Biochemist: The target is the Protein N-acetyltransferase, RimJ/RimL family, from Paracoccaceae, and the binder is a 64-residue minibinder.
Target sequence: MNRLTLDIPVVETERLVLRGARESDFEAYLAFDASERSRWVGGPNDRWTSWRKFLSTLGHWALHGYGLWTVELKASGAVAGRVGFNNHDGWLEPEIGWSIFDGFEGLGIAREAAEAALAYGARHFGIDGPISYIHPDNTRSAALAERLGARREREVEFFDAPCVVWRHPRRAEAAA
Starting binder sequence: MKKEVEKYLKKVEKEMRKAKKRGKVSPRELLIFAIYGYLVDMVEAGGLNSEIAKKALEILDKLL

A model of the two together, with the target as the first chain:
Amino acid sequence: MNRLTLDIPVVETERLVLRGARESDFEAYLAFDASERSRWVGGPNDRWTSWRKFLSTLGHWALHGYGLWTVELKASGAVAGRVGFNNHDGWLEPEIGWSIFDGFEGLGIAREAAEAALAYGARHFGIDGPISYIHPDNTRSAALAERLGARREREVEFFDAPCVVWRHPRRAEAAA
Amino acid sequence: MKKEVEKYLKKVEKEMRKAKKRGKVSPRELLIFAIYGYLVDMVEAGGLNSEIAKKALEILDKLL
């Protein structure tokens, strides 16, 4: 891939590999991004917009030193989703986000990936106790945030929509 | 800052469409596209960090 500026760390779990996006991942990203399931993360998007946003995940790594990983299943090599950190320009702190692609829901993959990302971010990026922006009607993501130990912190407007800011526990608190 | 991003828009989008149609992207093209994509996301998010944005524009200018 691009060895000059995109040295993206690999994180392994029991079932998953969290790795930098590859061009071969794009069709899986597009299938999600073109669907109604992407409505909470800026979708649905056409192919061109999805391609640009897919490449933007690599730009985030290049510029911030952290970003979104592709979630790959070890057993099959399938691209099951994405997980990681965003800090859009003008925001005060990083958020962690996740998306699980069709066919991989309900298997605990999002939780396994998010737990690994949170632990890695605290140890290696200085991102301890990050937030997640979650629309109040996005009940699936809210439920996962609760399972990860996050608590509702406040309500804001985010891209002209209501949003709940969830606060994830710091690693010392979570380990207890 | 939006104006500074816009001056690259047509050129980069043309190259992105060509690369996508080919189905393969060089390492240099990948970096160009990644930086450009991030800049567009910053503009769409309504926030610009002038230091990160300036760094990104400098990189893009050197690569193009």
Every structure and every verdict on binding here comes from computation, and nothing has been measured. The starting design is the first running best. Step one is I52K, in helix 3 of the binder. Tell me plainly whether it helps or harms the binder's binding.

Structural biologist: It harms it, by prediction. Ile52 packs against the target's Leu63 and His64. With Lys52 the modelled complex is too uncertain to read new contacts from. A likely reason is that a charged side chain suits greasy Leu63 less well than isoleucine does. The starting design remains the running best.

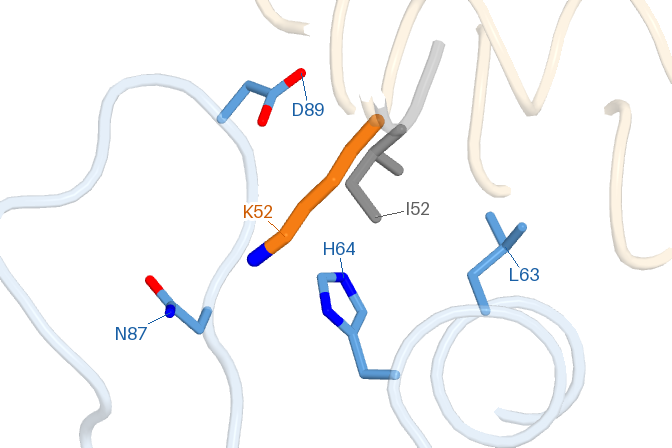
Close-up of I52K, with the old side chain in gray, the new one in orange and the target's Leu63, His64, Asn87 and Asp89 in blue. Each close-up shows one of several predicted models, with close polar atoms joined by dashes; the discussion ignores those that don't recur across predictions.

Biochemist: Step two is L48E, in the loop between helices 2 and 3. Predict the consequence for target engagement.

Structural biologist: Probably much weaker engagement. In the running best, the backbone of Leu48, not its side chain, hydrogen-bonds to the target's Asp89. Once glutamate is there, no trustworthy arrangement is predicted. My inference is charge: Glu48 puts a negative side chain near Asp89, which is also negative. The mutation is dropped.

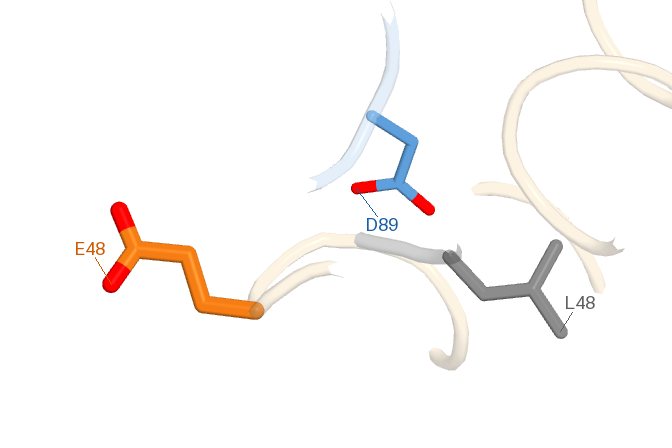
Close-up of L48E, with the variant laid onto the earlier design's pose and the target's Asp89 drawn.

Biochemist: Step three is G47F, one residue earlier in the same loop. Would it make the binder better?

Structural biologist: Probably, yes; the prediction favors it plainly. Gly47 has no side chain to offer and only just reaches the target's Asp89. Phe47 lies against His88, Asp89, Gly90 and Trp91. The likely gain is a broad aromatic surface where there was almost none, beside a target loop that has a tryptophan of its own. The model does lose one salt bridge, between the binder's Glu44 and the target's Lys53. G47F is carried forward, so the running best now has Phe47.

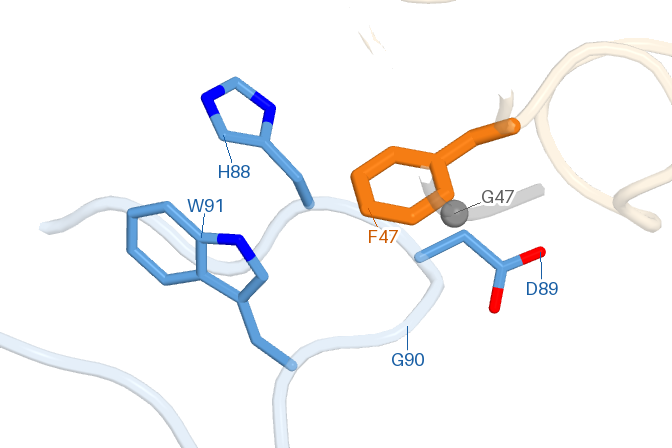
Close-up of G47F, with the target's His88, Asp89, Gly90 and Trp91 drawn.

Biochemist: Step four, on that design, is Y36L in helix 2. Could it give the binder a tighter hold on the target?

Structural biologist: No, a looser hold is predicted. Tyr36 packs on the target's Arg52, while Leu36 makes no lasting contact with the target. Leucine is smaller and lacks the flat aromatic ring, which probably explains the lost contact. Tyr36 stays in the running best.

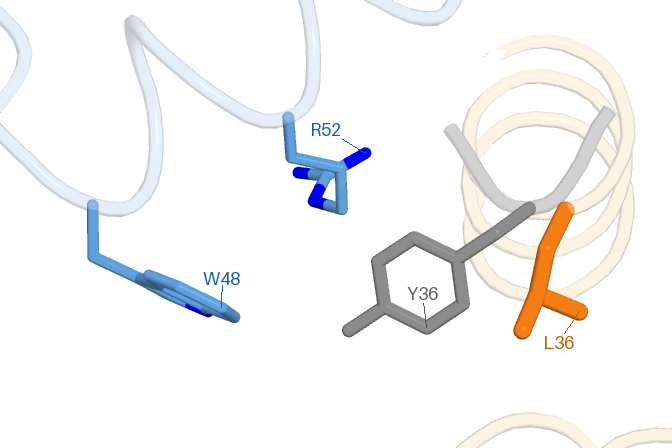
Close-up of Y36L, with the target's Trp48 and Arg52 drawn.

Biochemist: Step five makes three mutations at once: R17K in helix 1, L39A in helix 2 and F47Y in the loop. Will the target be bound less tightly after them?

Structural biologist: Yes, far less tightly, according to the prediction. Neither Arg17 nor Leu39 holds a steady target contact in the running best, and their replacements don't either. Tyr47 still packs on the target's His88 and Asp89 and hydrogen-bonds to Trp91, but it no longer packs on Gly90 or Trp91. Those changes look too modest for so large a drop, so the contacts don't really explain it. With three mutations together, none can be singled out. The running best is unchanged.

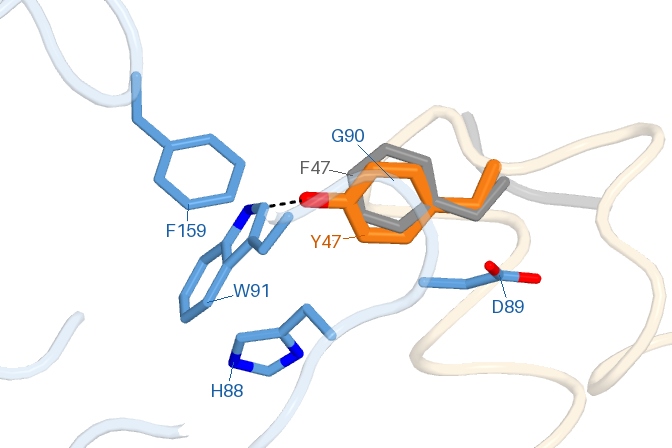
Close-up of F47Y, with the target's His88, Asp89, Gly90, Trp91 and Phe159 drawn.

Biochemist: Step six is another triple, all in helix 2: P27F, L30N and D41F. How would you describe their impact on binding?

Structural biologist: Strongly negative, most likely. In the running best, Pro27 has no steady target contact, Leu30 packs on the target's Leu58, and Asp41 forms a salt bridge with Lys53 and a hydrogen bond to Ser56. The triple mutant gives no dependable complex to inspect. Phenylalanine cannot replace the charge of Asp41, and polar asparagine is a poorer partner for Leu58, so either could contribute. The test doesn't separate them, and all three are set aside.

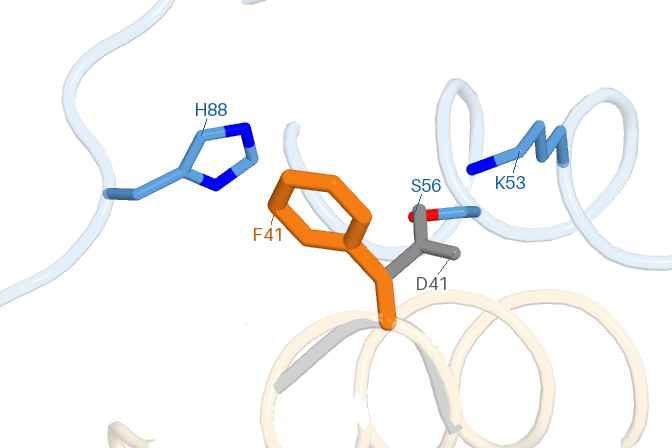
Close-up of D41F, with the variant laid onto the earlier design's pose and the target's Lys53, Ser56 and His88 drawn.

Biochemist: Step seven stays in helix 2 with Y36F, G37V and Y38F. Tell me plainly whether they help or harm the binder's binding.

Structural biologist: They harm it, and the predicted loss is large. Phe36 has no steady contact, where Tyr36 packed on the target's Arg52. Val37 gains packing on Arg52 and Leu55. Phe38 still packs on Gly59, His60 and Leu63, but loses both its packing on His64 and its hydrogen bond to that residue. The binder's Asp41 also loses its links to Lys53 and Ser56. Some greasy contacts appear elsewhere, yet they don't rescue the prediction. Losing polar links may matter, though the three mutations can't be told apart. The running best keeps Tyr36, Gly37 and Tyr38.

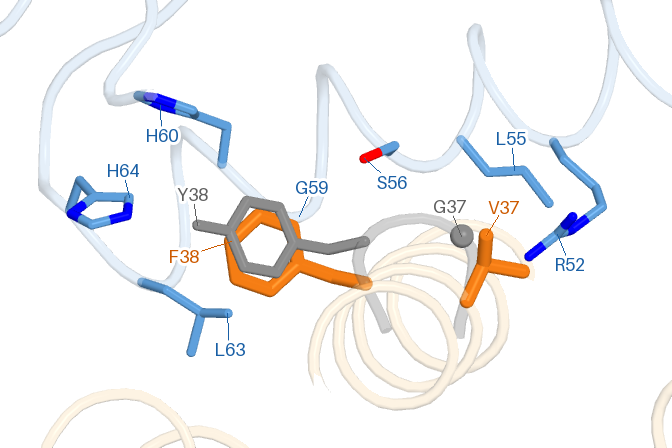
Close-up of Y38F and G37V, with the target's Arg52, Leu55, Ser56, Gly59, His60, Leu63 and His64 drawn.

Biochemist: Step eight is K55Q, in helix 3. Predict the consequence for target engagement.

Structural biologist: Probably no real change in engagement. Lys55 packs on the target's Leu63, and so does Gln55. The positive charge goes, but the contact remains, which fits a neutral result. With nothing gained, Lys55 stays.

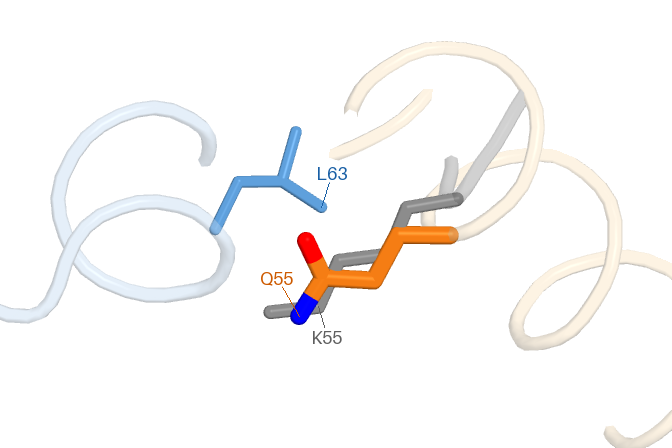
Close-up of K55Q, with the target's Leu63 drawn.

Biochemist: Step nine returns to position 36 with Y36W. Would it make the binder better?

Structural biologist: Probably, yes; a plain improvement is predicted. Tyr36 touches only the target's Arg52, whereas Trp36 packs on Trp48, Arg52 and Leu55. The larger aromatic side chain probably covers more of this surface, and that agrees with leucine losing contact here. The binder's Phe47 gives up its packing on His88, but the overall prediction still rises. Y36W joins G47F in the running best.

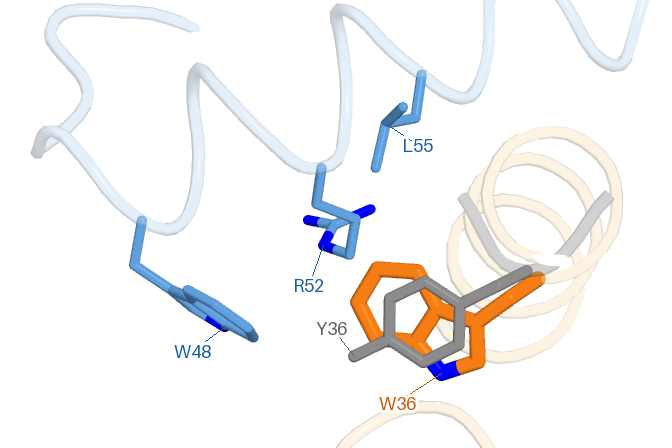
Close-up of Y36W, with the target's Trp48, Arg52 and Leu55 drawn.

Biochemist: Step ten combines V25I, in the loop between helices 1 and 2, with V40S and M42L in helix 2. Could they give the binder a tighter hold on the target?

Structural biologist: Yes, a tighter hold is predicted. Val25 makes only marginal contact with the target's Glu23, while Ile25 packs on both Glu23 and Trp51. Ser40 keeps the packing on Arg52 that Val40 had, and Leu42 keeps Met42's packing on Asp89. Elsewhere, the binder's Tyr38 gains a hydrogen bond to Asp89, while Asp41 loses its salt bridge with Lys53 and Ser50 its hydrogen bond to Asp89. The extra bulk of Ile25 is the clearest local gain, but the three mutations came together and share the credit. All three are carried forward.

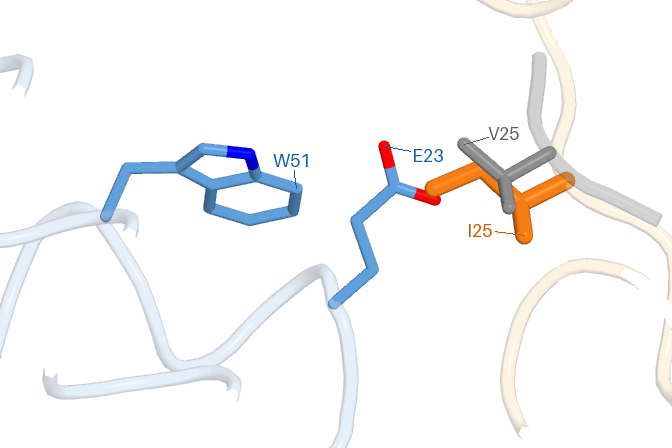
Close-up of V25I, with the target's Glu23 and Trp51 drawn.

Biochemist: Step eleven, on that new design, is I35W, L42R and E44W, all in helix 2. Will the target be bound less tightly after them?

Structural biologist: Yes, far less tightly, as predicted. In the running best, Ile35 packs on the target's Leu63, Leu42 packs on Asp89, and Glu44 forms a salt bridge with Arg52. The variant's predicted complex is too unsure to show what replaces them. Tryptophan cannot keep Glu44's charge pairing, which is one plausible cost, but the blame can't be divided among the three. The running best stands.

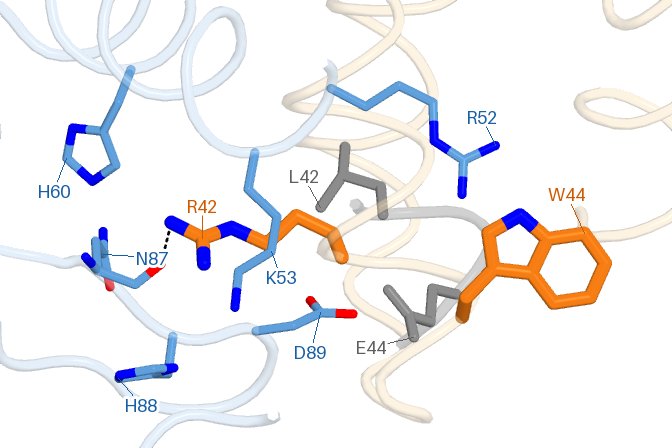
Close-up of L42R and E44W, with the target's Arg52, Lys53, His60, Asn87, His88 and Asp89 drawn.

Biochemist: Step twelve is I32M and D41E in helix 2, together with I52K in helix 3. How would you describe their impact on binding?

Structural biologist: Negligible, most likely. Residue 32 has no steady target contact before or after. Glu41 keeps the salt bridge with the target's Arg52, adds one with Lys53, and packs on Ser56 where Asp41 hydrogen-bonded. Lys52 packs on His64 and hydrogen-bonds to the backbone of Leu63. Against that, the binder's Tyr38 loses its hydrogen bond to Asp89 and Glu44 its salt bridge with Arg52. Gains and losses may roughly cancel. I52K alone looked worse on the starting design, so its cost may depend on its surroundings or be offset by its partners here. None of the three is adopted.

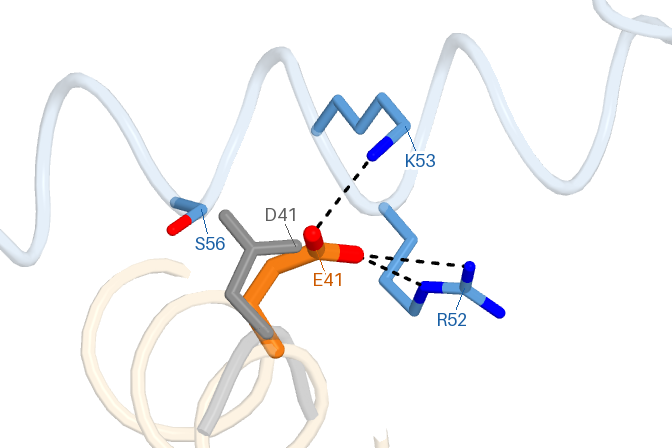
Close-up of D41E, with the target's Arg52, Lys53 and Ser56 drawn.

Biochemist: Step thirteen is a single mutation, Y38M, in the middle of helix 2. Tell me plainly whether it helps or harms the binder's binding.

Structural biologist: It harms it badly, by prediction. Tyr38 packs on the target's Gly59, His60, Leu63 and His64, and hydrogen-bonds to His64 and Asp89. With Met38, no reliable complex is predicted. Methionine is greasy and flexible but has neither the ring nor the hydroxyl, so it probably can't replace that mix of contacts. Here the loss belongs to one mutation alone. Tyr38 stays.

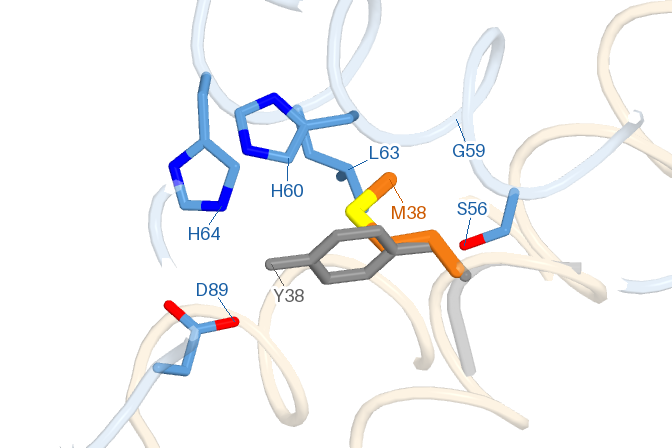
Close-up of Y38M, with the variant laid onto the earlier design's pose and the target's Ser56, Gly59, His60, Leu63, His64 and Asp89 drawn.

Biochemist: Step fourteen is I35V in helix 2 with K55E and L57I in helix 3. Predict the consequence for target engagement.

Structural biologist: Probably weaker engagement. Ile35 packs on the target's Leu63, but the shorter Val35 only grazes Gly59. Glu55 still packs on Leu63 but loses the hydrogen bond that Lys55's side chain made to that residue's backbone. Residue 57 has no steady target contact either way. The binder's Tyr38 and Leu42 also lose contacts with Asp89. Valine's smaller size may contribute, but this combination can't prove it. The running best is kept.

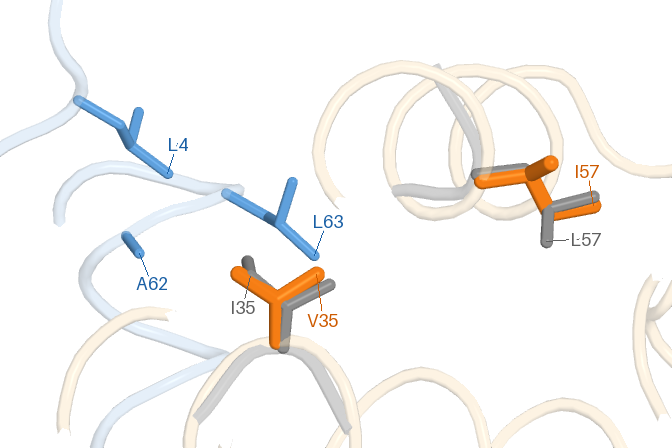
Close-up of I35V and L57I, with the target's Leu4, Ala62 and Leu63 drawn.

Biochemist: Step fifteen tests I32M alone, in helix 2. Would it make the binder better?

Structural biologist: Probably not; the prediction looks unchanged. Neither Ile32 nor Met32 has a steady target contact, and both are greasy, so a neutral result is unsurprising. The neighboring Leu31 gains packing on the target's Thr5, with no clear benefit. Ile32 stays.

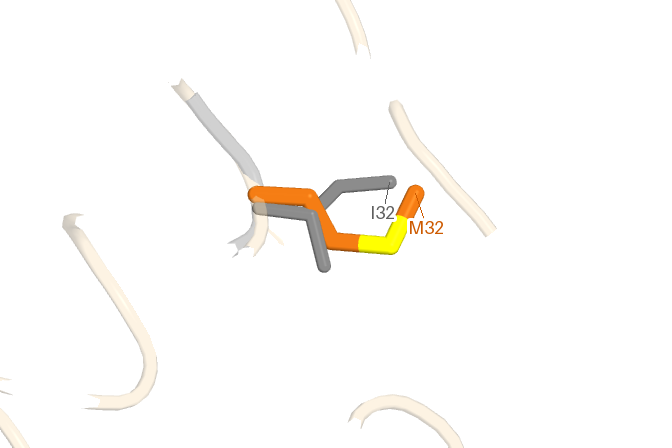
Close-up of I32M, where no target residue is close enough to be drawn.

Biochemist: Step sixteen tests K55E alone, in helix 3. Could it give the binder a tighter hold on the target?

Structural biologist: No, the predicted hold stays similar. Lys55 packs on the target's Leu63 and hydrogen-bonds to its backbone; Glu55 keeps only the packing. That shared contact may be what matters most here, since glutamine kept it too. It also suggests that K55E alone doesn't account for the loss in step fourteen, though I35V and L57I remain unseparated. The running best doesn't change.

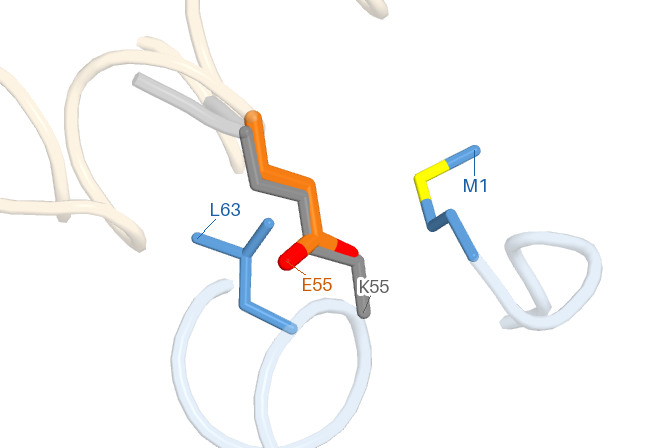
Close-up of K55E, with the target's Met1 and Leu63 drawn.

Biochemist: Which design finishes as the overall best?

Structural biologist: The one from step ten, carrying V25I, Y36W, V40S, M42L and G47F. It is predicted to bind far better than the starting design, and its modelled interface is confident.
Final binder sequence: MKKEVEKYLKKVEKEMRKAKKRGKISPRELLIFAIWGYLSDLVEAGFLNSEIAKKALEILDKLL

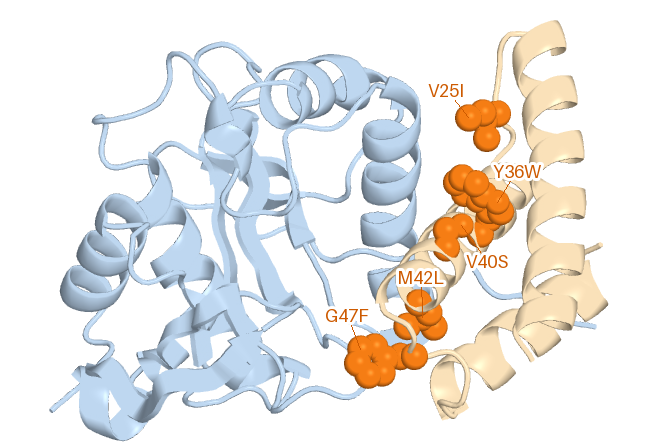
The whole final complex, with the target in pale blue, the binder in pale orange and the side chains that differ from the start as orange spheres.

Biochemist: So what does this target want from a binder?

Structural biologist: The predictions favor a helix 2 that mixes aromatic, greasy and acidic side chains. Position 36 favors a large aromatic: tryptophan covers the target's Trp48, Arg52 and Leu55, and leucine falls short. Position 38 favors tyrosine, which packs and hydrogen-bonds around His60, Leu63, His64 and Asp89. Methionine alone is predicted to be very costly there, and phenylalanine appears only in a losing combination.

In the next loop, position 47 favors phenylalanine over glycine, against Asp89, Gly90 and Trp91. At position 48, a negative charge near Asp89 is best avoided. Ile25, Ser40 and Leu42 are favored as a set, with no proof of what each adds.

Acidic residues at 41 and 44 suit the target's positive Arg52 and Lys53. Glutamate at 41 appears tolerable, while aromatic replacements at either position occur only in combinations that fare much worse. Greasy Leu30 and Ile35 suit Leu58 and Leu63, although their replacements were never tested alone. Ile52 is the safer choice, since lysine's effect varies with context. Positions 32 and 55 look forgiving, so changes there are predicted to matter little.